# Nanobody mutants against the EIIA component of a *Brachyspira* ascorbate transporter

The target was the ascorbate-specific PTS system EIIA component from *Brachyspira*; the sequence used may be one domain of it. PTS systems take up sugars and related compounds and phosphorylate them on the way in.

Target sequence: MLKELIRNKIDIVDSVDNWEEAIKKGAELLIENKCIEPRYVDNIIKNIKESGPYIVLGDGMAMSHARPEDGVIKNGITLLKIKNGVDFDEKNKIFLLFTLAAENNDNHQELMEEIADLLNESEKIKRIMYDELTDLEIYDIILQ

The site combined two kinds of surface. One was helical and largely greasy, with Met112, Ile115, Ala116 and Leu119 flanked by the polar residues Gln109, Glu113 and Asn120. The other was made of loops and strands: Ser51 to Asp59, with Met61, Met63, His65 and Arg67 close by.

The binder was a nanobody, a single antibody domain that reaches its target mainly through three loops, CDR1 to CDR3. Binder numbers below are sequential along the chain, not an antibody numbering scheme.

Starting binder sequence: EVQLVESGGGLVQAGGSLRLSCVASGINIKSDLMAWYRQPPGNERDWVATIFVPLINYADSVKGRFTVSRDNAKNTLYLQMNSLEPEDTATYYCWDDDNGIWGQGTLVTVSS

Here is the predicted structure of the unmutated complex.
């Protein structure tokens, strides 16, 4: 699921102005491909403002998501690499932002399991985060 | 039946410690994105911590005082709370993001 959905869904930028802009930027390809309604992004931002940055995983990574009922049209995932990072709070600077949209709980669980498997491949993550790579090179590493 | 059941809440004096448990049944929480939230009286639910293998992240207000752990053999998520402050008073909820379910909550009251 992950490997097919993330094809042509990897973007690389030098910087973003703030964490809200990072979330919007990370979701652009999902909106363009009609995977989510714009309100899905609004719901993610609202959830963080109200409850805190639940999407921040640590080690320079975050996974932007809300629930299927919050505006998902079809399954989708993106990866935004932010070379200079963006601060989500005083001690959480994010360099890799995944954005996840799942149609239902089963698809959500499947995508989460595949992402967890990827995150446990520490050498792949180090290459993605620290090496000077193109989007296609990052995609090839995820495929391995 | 699929459910999360929190326990371990109670009344404790400031500076004290409590350990909360979240026991899952009907699902396997291995590798799930799990979180602890808390709802202070009369307020909205606040995020406390997230665990997503191999990563754990904490809200600034609890970092260094609270520790999340998971025992996959017991299908249980834990929240160890040390150096408790009156501001930690809340109903604490366990959340399993992969299955989209909340526990019923366990009340923690920290007195001065």
């Amino acid at each position: 699921m992950l490997k097919e959905l993330i094809r042509n869904k990897i973007d690389i930028v030098d910087s973003v102005d703030n964490w809200e802009e990072a979330i919007k930027k990370g979701a652009e390809l999902l909106i363009e491909n009609k995977c989510i309604e714009p309100r899905y992004v609004d719901n993610i931002i609202k959830n963080i403002k109200e409850s805190g940055p639940y999407i921040v995983l640590g080690d320079g990574m975050a996974m932007s998501h809300a629930r299927p009922e919050d505006g998902v049209i079809k399954n989708g995932i993106t990866l935004l690499k932010i070379k200079n990072g963006v601060d989500f709070d005083e001690k959480n600077k994010i360099f890799l932002l995944f954005t996840l949209a799942a149609e239902n709980n089963d698809n959500h669980q499947e995508l989460m399991e595949e992402i967890a498997d990827l995150l446990n491949e520490s050498e792949k993550i180090k290459r993605i985060m620290y090496d000077e790579l193109t989007d296609l090179e990052i995609y090839d590493i995820i495929l391995q | 039946e699929v459910q999360l059941v929190e326990s371990g809440g109670g009344l404790v004096q400031a500076g004290g410690s409590l350990r909360l448990s979240c026991v899952a049944s009907g699902i396997n929480i291995k590798s799930d994105l799990m979180a602890w939230y808390r709802q202070p009286p009369g307020n909205e639910r606040d995020w406390v911590a997230t665990i997503f293998v191999p990563l754990i992240n904490y809200a600034d207000s609890v970092k260094g005082r609270f520790t999340v752990s998971r025992d996959n053999a017991k299908n249980t998520l834990y929240l160890q709370m040390n150096s408790l402050e009156p501001e930690d008073t809340a109903t604490y909820y366990c959340w399993d993001d992969d299955n989209g379910i909340w526990g019923q909550g366990t009340l923690v009251t920290v007195s001065s």

In the starting model, binder Phe52 and Leu55 (CDR2) and Leu33 (CDR1) covered the greasy surface. Binder Asn57 hydrogen-bonded to the backbone of target Val56, and binder Asp97 (CDR3) to target His65 and His108. Binder Tyr37 and Trp47, from the framework, rested on the Ser51–Tyr54 loop.

Structures and verdicts alike were computed, not measured: a calculation judged whether each change helped, hurt or left binding as it was. Whether any of these designs really binds is unknown. Each mutant was built on the incumbent, the best design so far.

## 1. Asp98→Glu and Asn99→Ala

This mutant joined Asp98→Glu to Asn99→Ala, and its predicted effect was neutral; the incumbent stayed. Both residues sit in CDR3. Asp98 had packed on target Gln109 and Met112. Glu98 kept Gln109, lost Met112, and gained a hydrogen bond to target His108 and a backbone one to target Arg67. Residue 99 made only light contact before and after. Glutamate keeps the acid's charge on a longer side chain, which may be why gains and losses roughly balanced.

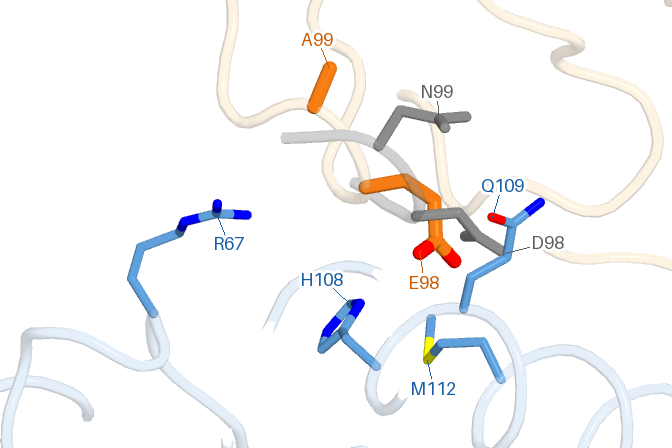
Asp98→Glu and Asn99→Ala beside target Arg67, His108, Gln109 and Met112, with the old side chains gray, the new ones orange and the target's residues blue. In every panel, a dashed line is a polar contact in that particular model; the discussion ignores those that don't recur across predictions.

## 2. Leu33→Ile and Leu55→Ile

With Leu33→Ile and Leu55→Ile together, the predicted effect was strongly negative, and the incumbent was kept. Leu33 (CDR1) had packed on target Met112, and Leu55 (CDR2) on target Leu57, Asp59 and Met61. The mutant could not be placed reliably on the target, so there were no new contacts to compare. Leucine and isoleucine are equally greasy, so side-chain shape is the likelier issue, though the pair doesn't show which position mattered.

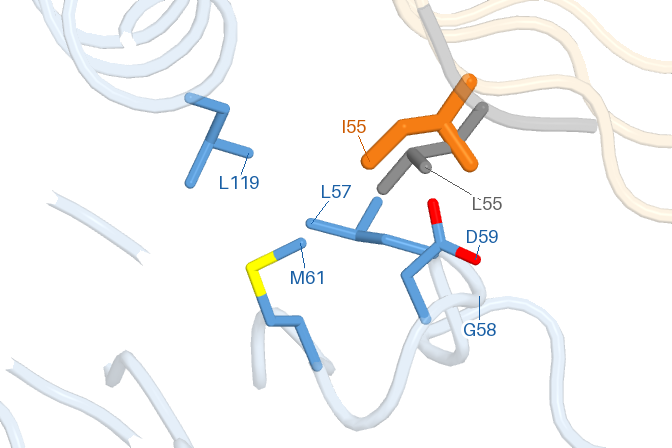
Leu55→Ile beside target Leu57, Gly58, Asp59, Met61 and Leu119.

## 3. Asp32→His and Asn57→Ile

Asp32→His came with Asn57→Ile, and the predicted effect was negative, leaving the incumbent in place. Asp32 (CDR1) had only grazed target Gln109, and His32 found no lasting partner. Asn57, in CDR2, had both packed on target Val56 and hydrogen-bonded to its backbone; Ile57 kept only the packing. Binder Thr50 also lost its hydrogen bond to the backbone of target Tyr54. An isoleucine side chain cannot hydrogen-bond, which probably contributed.

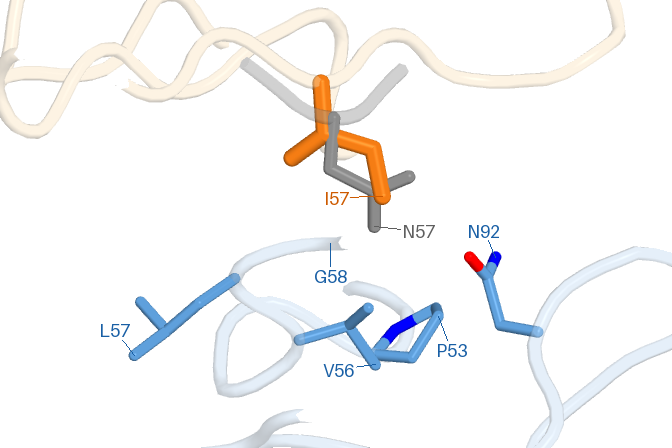
Asn57→Ile beside target Pro53, Val56, Leu57, Gly58 and Asn92.

## 4. Asn57→Thr and Gly100→His

For Asn57→Thr plus Gly100→His, the predicted effect was neutral, so the incumbent did not change. Thr57 exchanged the hydrogen bond to the backbone of target Val56 for one to the backbone of neighbouring Leu57. His100, in CDR3, packed on target Tyr54 and Arg67, where glycine had hardly reached Arg67. The binder shifted: Asp46 formed a salt bridge with target Lys91, while Trp47 let go of target Pro53 and Tyr54, and Thr50 lost its hydrogen bond to Tyr54. Threonine is still polar, and that may have limited the damage at position 57.

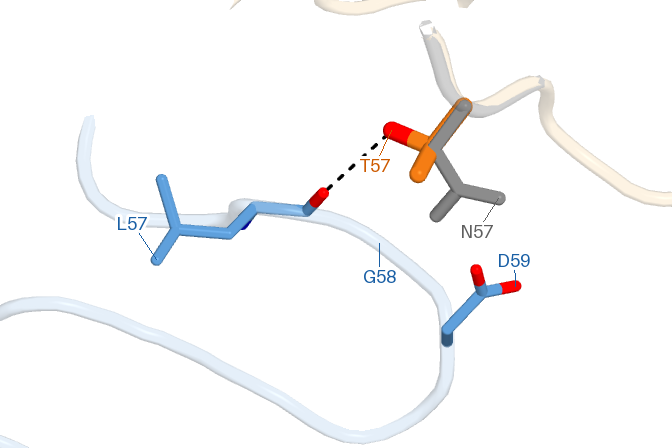
Asn57→Thr beside target Leu57, Gly58 and Asp59, with the old binder laid onto the new pose.

## 5. Val53→Ala

Val53→Ala was made alone, and its predicted effect was positive; it became the new incumbent. Val53 sits in CDR2, facing the target's helices, and had touched Ala116 and Asn120 only lightly. Ala53 packed on target Ala116 and Leu119. Elsewhere, binder Ser31 now packed on target Glu113, and binder Asn99 hydrogen-bonded to target Gln109. The smaller side chain probably let the surfaces sit closer together.

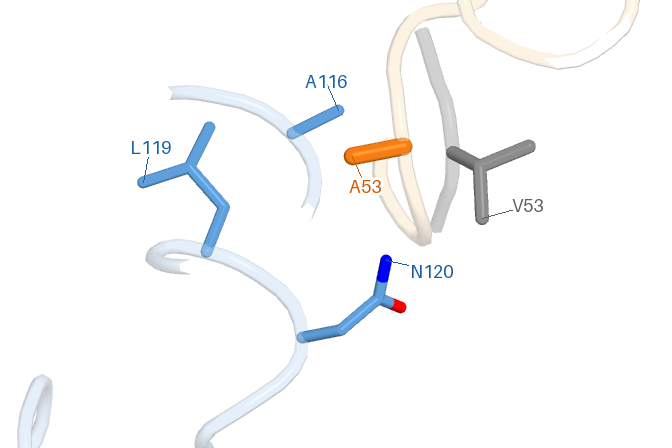
Val53→Ala beside target Ala116, Leu119 and Asn120.

## 6. Phe52→Trp

The predicted effect of Phe52→Trp, a single mutation, was negative, and the Ala53 design remained the incumbent. Phe52 is the centre of the CDR2 contact, packing on target Leu57, Met63, Met112, Ile115, Ala116 and Leu119. Trp52 kept only Met112, Ile115 and Ala116. The binder shifted, and Tyr37 exchanged its contacts with target Ser51 for a hydrogen bond to the backbone of target Pro53. Tryptophan was probably too bulky for a space that phenylalanine filled.

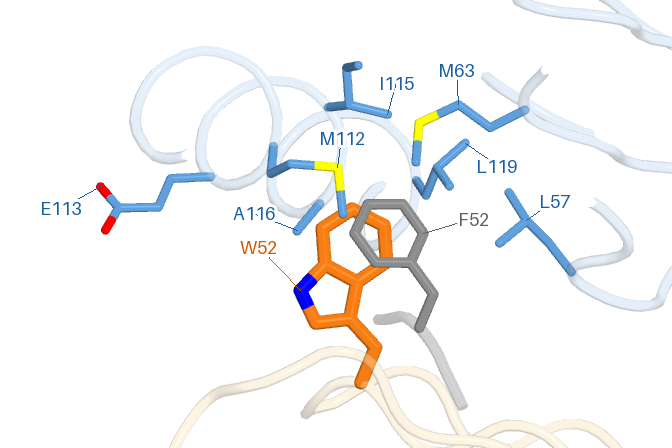
Phe52→Trp beside target Leu57, Met63, Met112, Glu113, Ile115, Ala116 and Leu119.

## 7. Asn57→Gln and Asp97→Pro

Asn57→Gln was paired with Asp97→Pro, and the predicted effect was strongly negative; the incumbent held. Gln57 still packed on target Leu57 but lost Val56, including the hydrogen bond to its backbone. In CDR3, Asp97 had hydrogen-bonded to target His65 and, through its own backbone, to target Arg67. Pro97 lost both and packed on target Tyr54 instead. The binder shifted, and Leu33 moved from target Met112 to His65. Proline's side chain cannot replace aspartate's hydrogen bond, a likely part of the loss, but the two mutations were not separated.

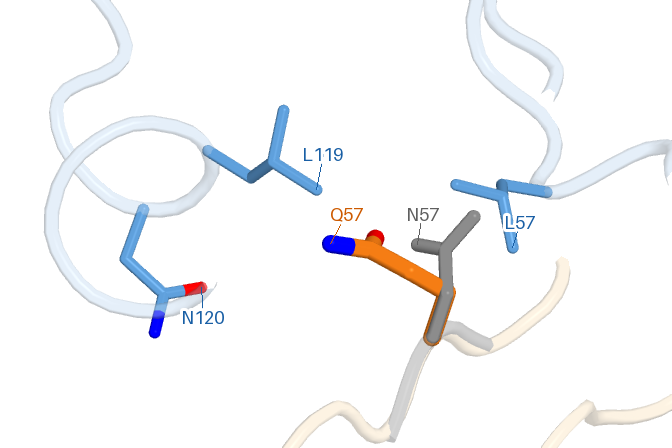
Asn57→Gln beside target Leu57, Leu119 and Asn120, with the old binder laid onto the new pose.

## 8. Asn57→Lys and Asp98→Leu

Asn57→Lys and Asp98→Leu were tried together; the predicted effect was negative, and the incumbent stayed. Lys57 gave up target Val56 and hydrogen-bonded to target Asn92. Leu98 kept its backbone hydrogen bond to target Arg67 and its packing on His108, but replaced Met112 with Asn105 and Gln109. Thr50 lost its hydrogen bond to the backbone of target Tyr54. Leucine brought a greasy side chain to largely polar neighbours, a plausible but unproven handicap.

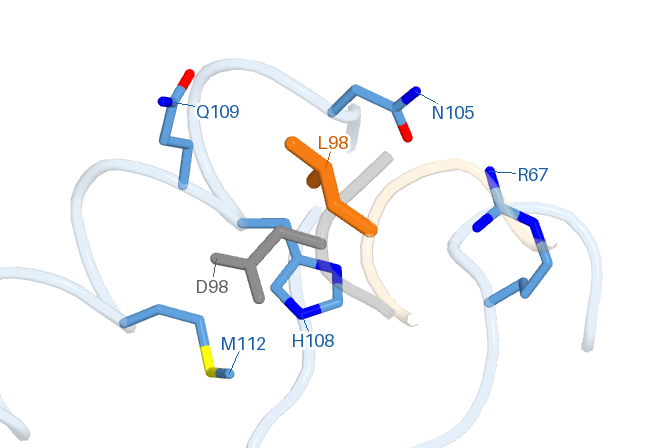
Asp98→Leu beside target Arg67, Asn105, His108, Gln109 and Met112.

## 9. Pro54→Thr and Asn57→Leu

In this mutant, Pro54→Thr accompanied Asn57→Leu, and a strongly negative effect was predicted, so the incumbent was unchanged. Pro54, at the helix-facing end of CDR2, had packed on target Leu119 and Asn120; Thr54 made a hydrogen bond to Asn120 instead. Leu57 packed on target Leu57 and Gly58 but lost the hydrogen bond to the backbone of Val56. The binder shifted, and Tyr37 lost target Ser51. As leucine's side chain cannot hydrogen-bond, position 57 is a reasonable suspect.

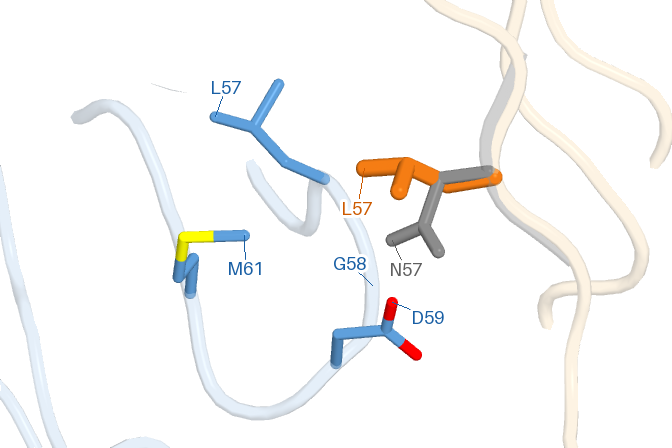
Asn57→Leu beside target Leu57, Gly58, Asp59 and Met61, with the old binder laid onto the new pose.

## 10. Pro54→Gln and Asn99→Leu

Pro54→Gln plus Asn99→Leu had a neutral predicted effect, and the incumbent was retained. Gln54 made only light contact with target Asn120, where proline had packed on both Asn120 and Leu119. Leu99 packed on target Asn105 in place of Asn99's hydrogen bond to Gln109. Ala53 also lost target Leu119. These losses would suggest a poorer result, so the contacts don't explain the neutral one.

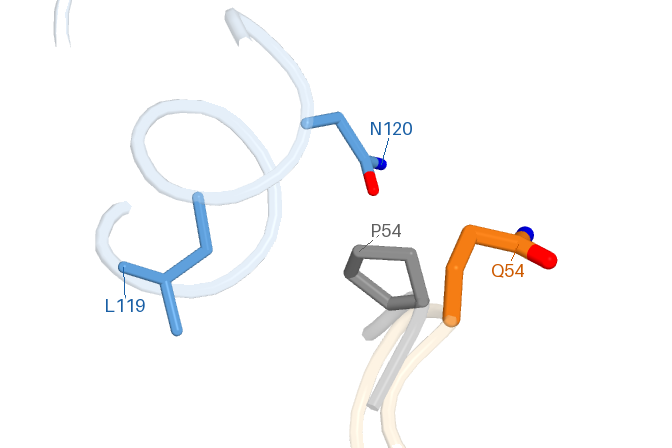
Pro54→Gln beside target Leu119 and Asn120.

## 11. Leu33→Ile and Leu55→Met

Leu33→Ile returned, this time with Leu55→Met, and the predicted effect was strongly negative; the incumbent stood. Ile33 still packed on target Met112. Met55 kept target Leu57, Asp59 and Met61 and even added Gly58. The visible losses were secondary: Ala53 from target Leu119, and Asn99's hydrogen bond to target Gln109. The contacts don't account for so large a drop.

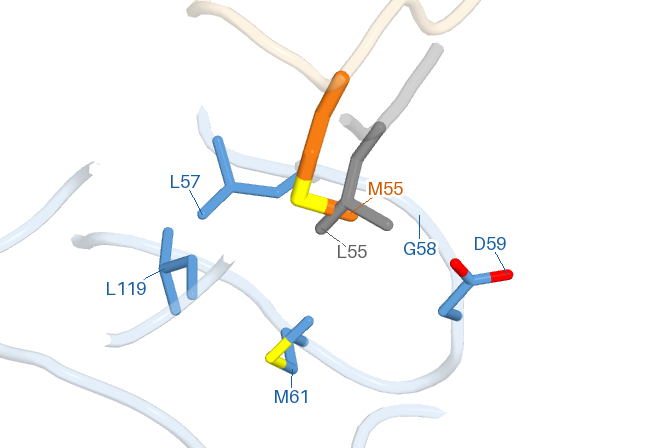
Leu55→Met beside target Leu57, Gly58, Asp59, Met61 and Leu119.

## 12. Asn57→Ile

Here Asn57→Ile stood alone, and its predicted effect was strongly negative, with no change of incumbent. Ile57 lost target Val56 altogether, both packing and hydrogen bond, and packed on target Gly58 and Asp59. The binder shifted: Tyr37 left target Ser51 for the backbone of Pro53, and Ser31 lost target Glu113. A new salt bridge between binder Asp46 and target Lys91 did not compensate. The missing polar side chain is the likeliest cause, and no partner mutation clouds the result.

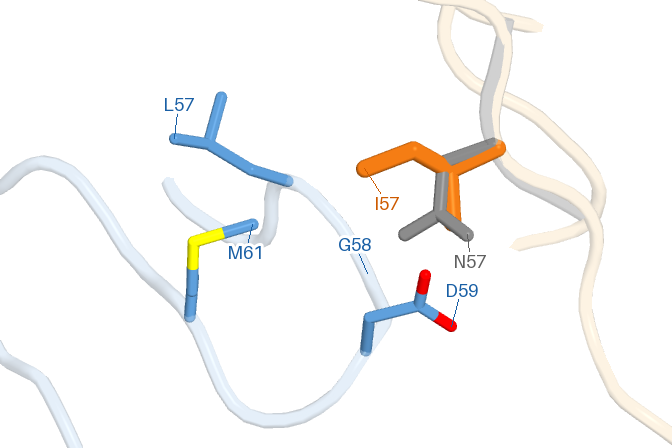
Asn57→Ile beside target Leu57, Gly58, Asp59 and Met61, with the old binder laid onto the new pose.

## 13. Leu33→Glu and Phe52→Tyr

Combining Leu33→Glu with Phe52→Tyr gave a strongly negative predicted effect, and the incumbent was kept. Leu33 had packed on target Met112, and Phe52 on the greasy patch from Leu57 to Leu119. No trustworthy placement of the mutant emerged, so its contacts cannot be read. Glutamate would bring a charge to a spot where leucine met a greasy methionine, which may have hurt, but tyrosine's share is unknown.

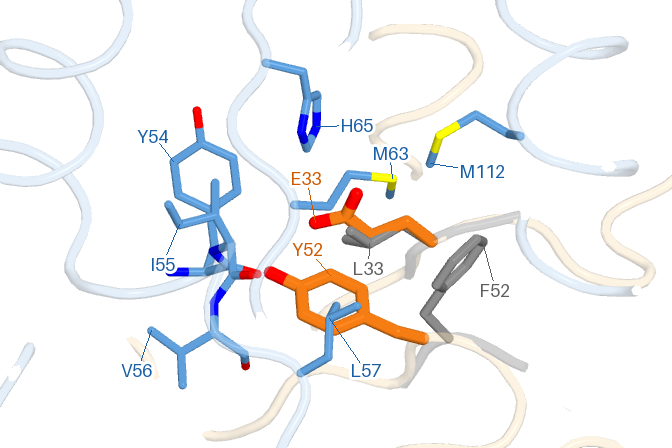
Leu33→Glu and Phe52→Tyr beside target Tyr54, Ile55, Val56, Leu57, Met63, His65 and Met112, with the mutant laid onto the earlier design's pose.

## 14. Ile56→Thr and Asp98→Asn

Ile56→Thr was joined by Asp98→Asn; the predicted effect was positive, and the pair entered the new incumbent. Ile56 (CDR2) had barely met target Leu57, whereas Thr56 formed a backbone-to-backbone hydrogen bond with it. Asn98 kept all of Asp98's contacts, with target Arg67, His108 and Met112, and added a hydrogen bond to Gln109. Asp32 also hydrogen-bonded to Gln109, while Asn99 lost its bond there. An uncharged polar side chain seems to suit Gln109, though the two mutations cannot be ranked against each other.

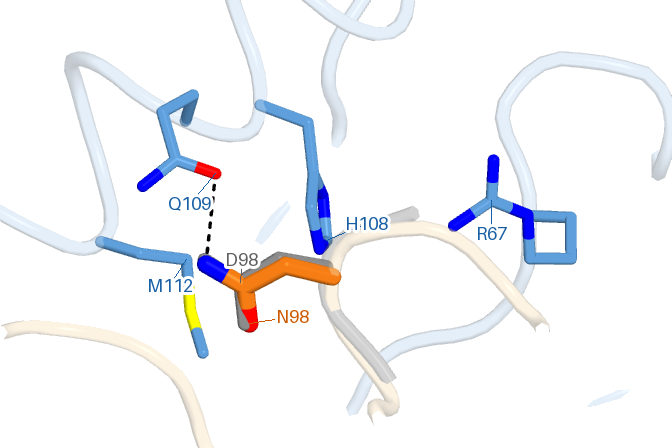
Asp98→Asn beside target Arg67, His108, Gln109 and Met112.

## 15. Pro54→Gly and Leu55→Phe

Pro54→Gly and Leu55→Phe together had a negative predicted effect, so the incumbent carried on. Gly54 kept no steady contact where proline had packed on target Leu119 and Asn120. Phe55 held target Leu57, Asp59 and Met61 and added Leu119. Binder Trp95 lost its packing on target Tyr54. Glycine has no side chain with which to replace proline's contacts, a possible reason for the decline.

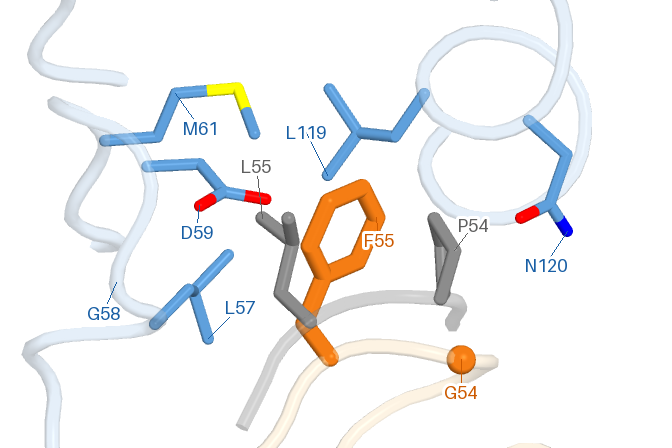
Pro54→Gly and Leu55→Phe beside target Leu57, Gly58, Asp59, Met61, Leu119 and Asn120.

## 16. Asn28→Thr and Phe52→Met

The mutant with Asn28→Thr and Phe52→Met had a negative predicted effect, and the incumbent was not replaced. Thr28, in CDR1, gained a backbone hydrogen bond to target Gln109. Met52 touched the same six target residues as Phe52. The losses lay elsewhere: Asp32's hydrogen bond to Gln109, Ala53's packing on Ala116 and Trp95's on Tyr54. They agree with the verdict, but the contacts at position 52 itself don't explain it.

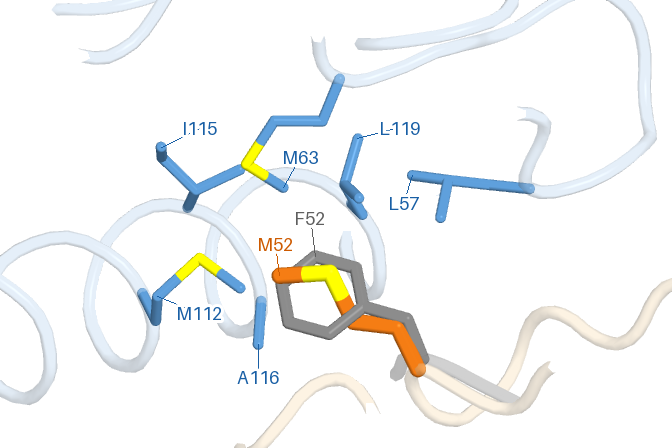
Phe52→Met beside target Leu57, Met63, Met112, Ile115, Ala116 and Leu119.

## 17. Pro54→Asn and Gly100→Asp

Pro54→Asn and Gly100→Asp were introduced together, and the predicted effect was positive, making this the new incumbent. Asn54 gave up proline's packing on target Leu119 but still packed on Asn120 and gained a backbone hydrogen bond to it. Asp100 packed on target Arg67, which glycine had scarcely touched. Opposite charges at Asp100 and Arg67 may have helped, but the pair doesn't reveal which mutation did more.

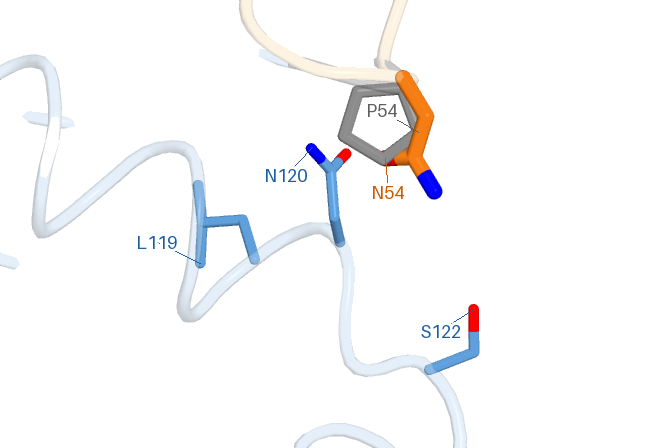
Pro54→Asn beside target Leu119, Asn120 and Ser122.

## The overall best design

The last incumbent was the overall best, with a predicted effect strongly positive relative to the starting design. It carried Val53→Ala, Pro54→Asn, Ile56→Thr, Asp98→Asn and Gly100→Asp.

Best binder sequence: EVQLVESGGGLVQAGGSLRLSCVASGINIKSDLMAWYRQPPGNERDWVATIFANLTNYADSVKGRFTVSRDNAKNTLYLQMNSLEPEDTATYYCWDDNNDIWGQGTLVTVSS

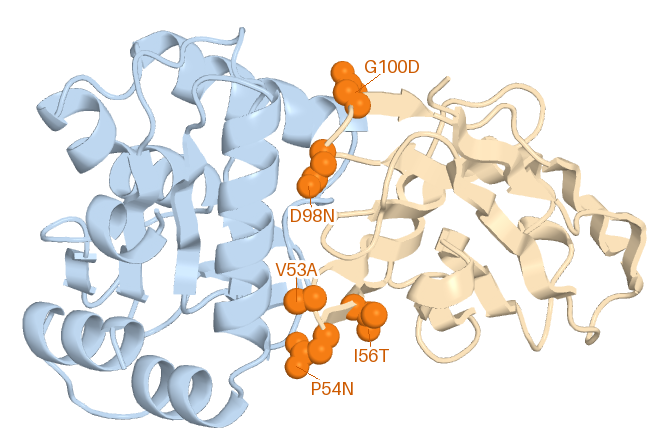
The whole final complex, with the target pale blue, the binder pale orange and the side chains that differ from the start shown as orange spheres.

## What this target wants from a binder

The predictions favored a greasy core in CDR2. Phe52 was preferred at its centre: tryptophan did worse alone, and tyrosine and methionine did worse in company. Leucine was likewise favored at 33 and 55, although every alternative there was tested in a pair. Next to this core, small Ala53 suited the helix surface near target Ala116, the clearest single gain.

At position 57, the predictions favored a polar side chain that hydrogen-bonds to the backbone of the target's Val56–Leu57 stretch. Asparagine did this best. Threonine was tolerated in a pair, isoleucine failed alone, and glutamine, lysine and leucine came out behind in pairs. Being polar was therefore not enough.

Around the edge, the predictions favored polar partners: Asn54 for target Asn120, Asn98 for Gln109, and Asp100 near the positive Arg67. Thr56 added a backbone link to target Leu57. Each of these four arrived in a pair, so individual credit stays open. Asp97, bonded to target His65, looked worth keeping, but its one replacement, proline, was also tested in company.

What the predictions advised against was a bulkier ring at 52, a greasy side chain at 57, and, less certainly, a charge at 33 or reshaped greasy side chains at 33 and 55. They also warned against counting contacts alone: several mutants kept or gained contacts and still fell behind.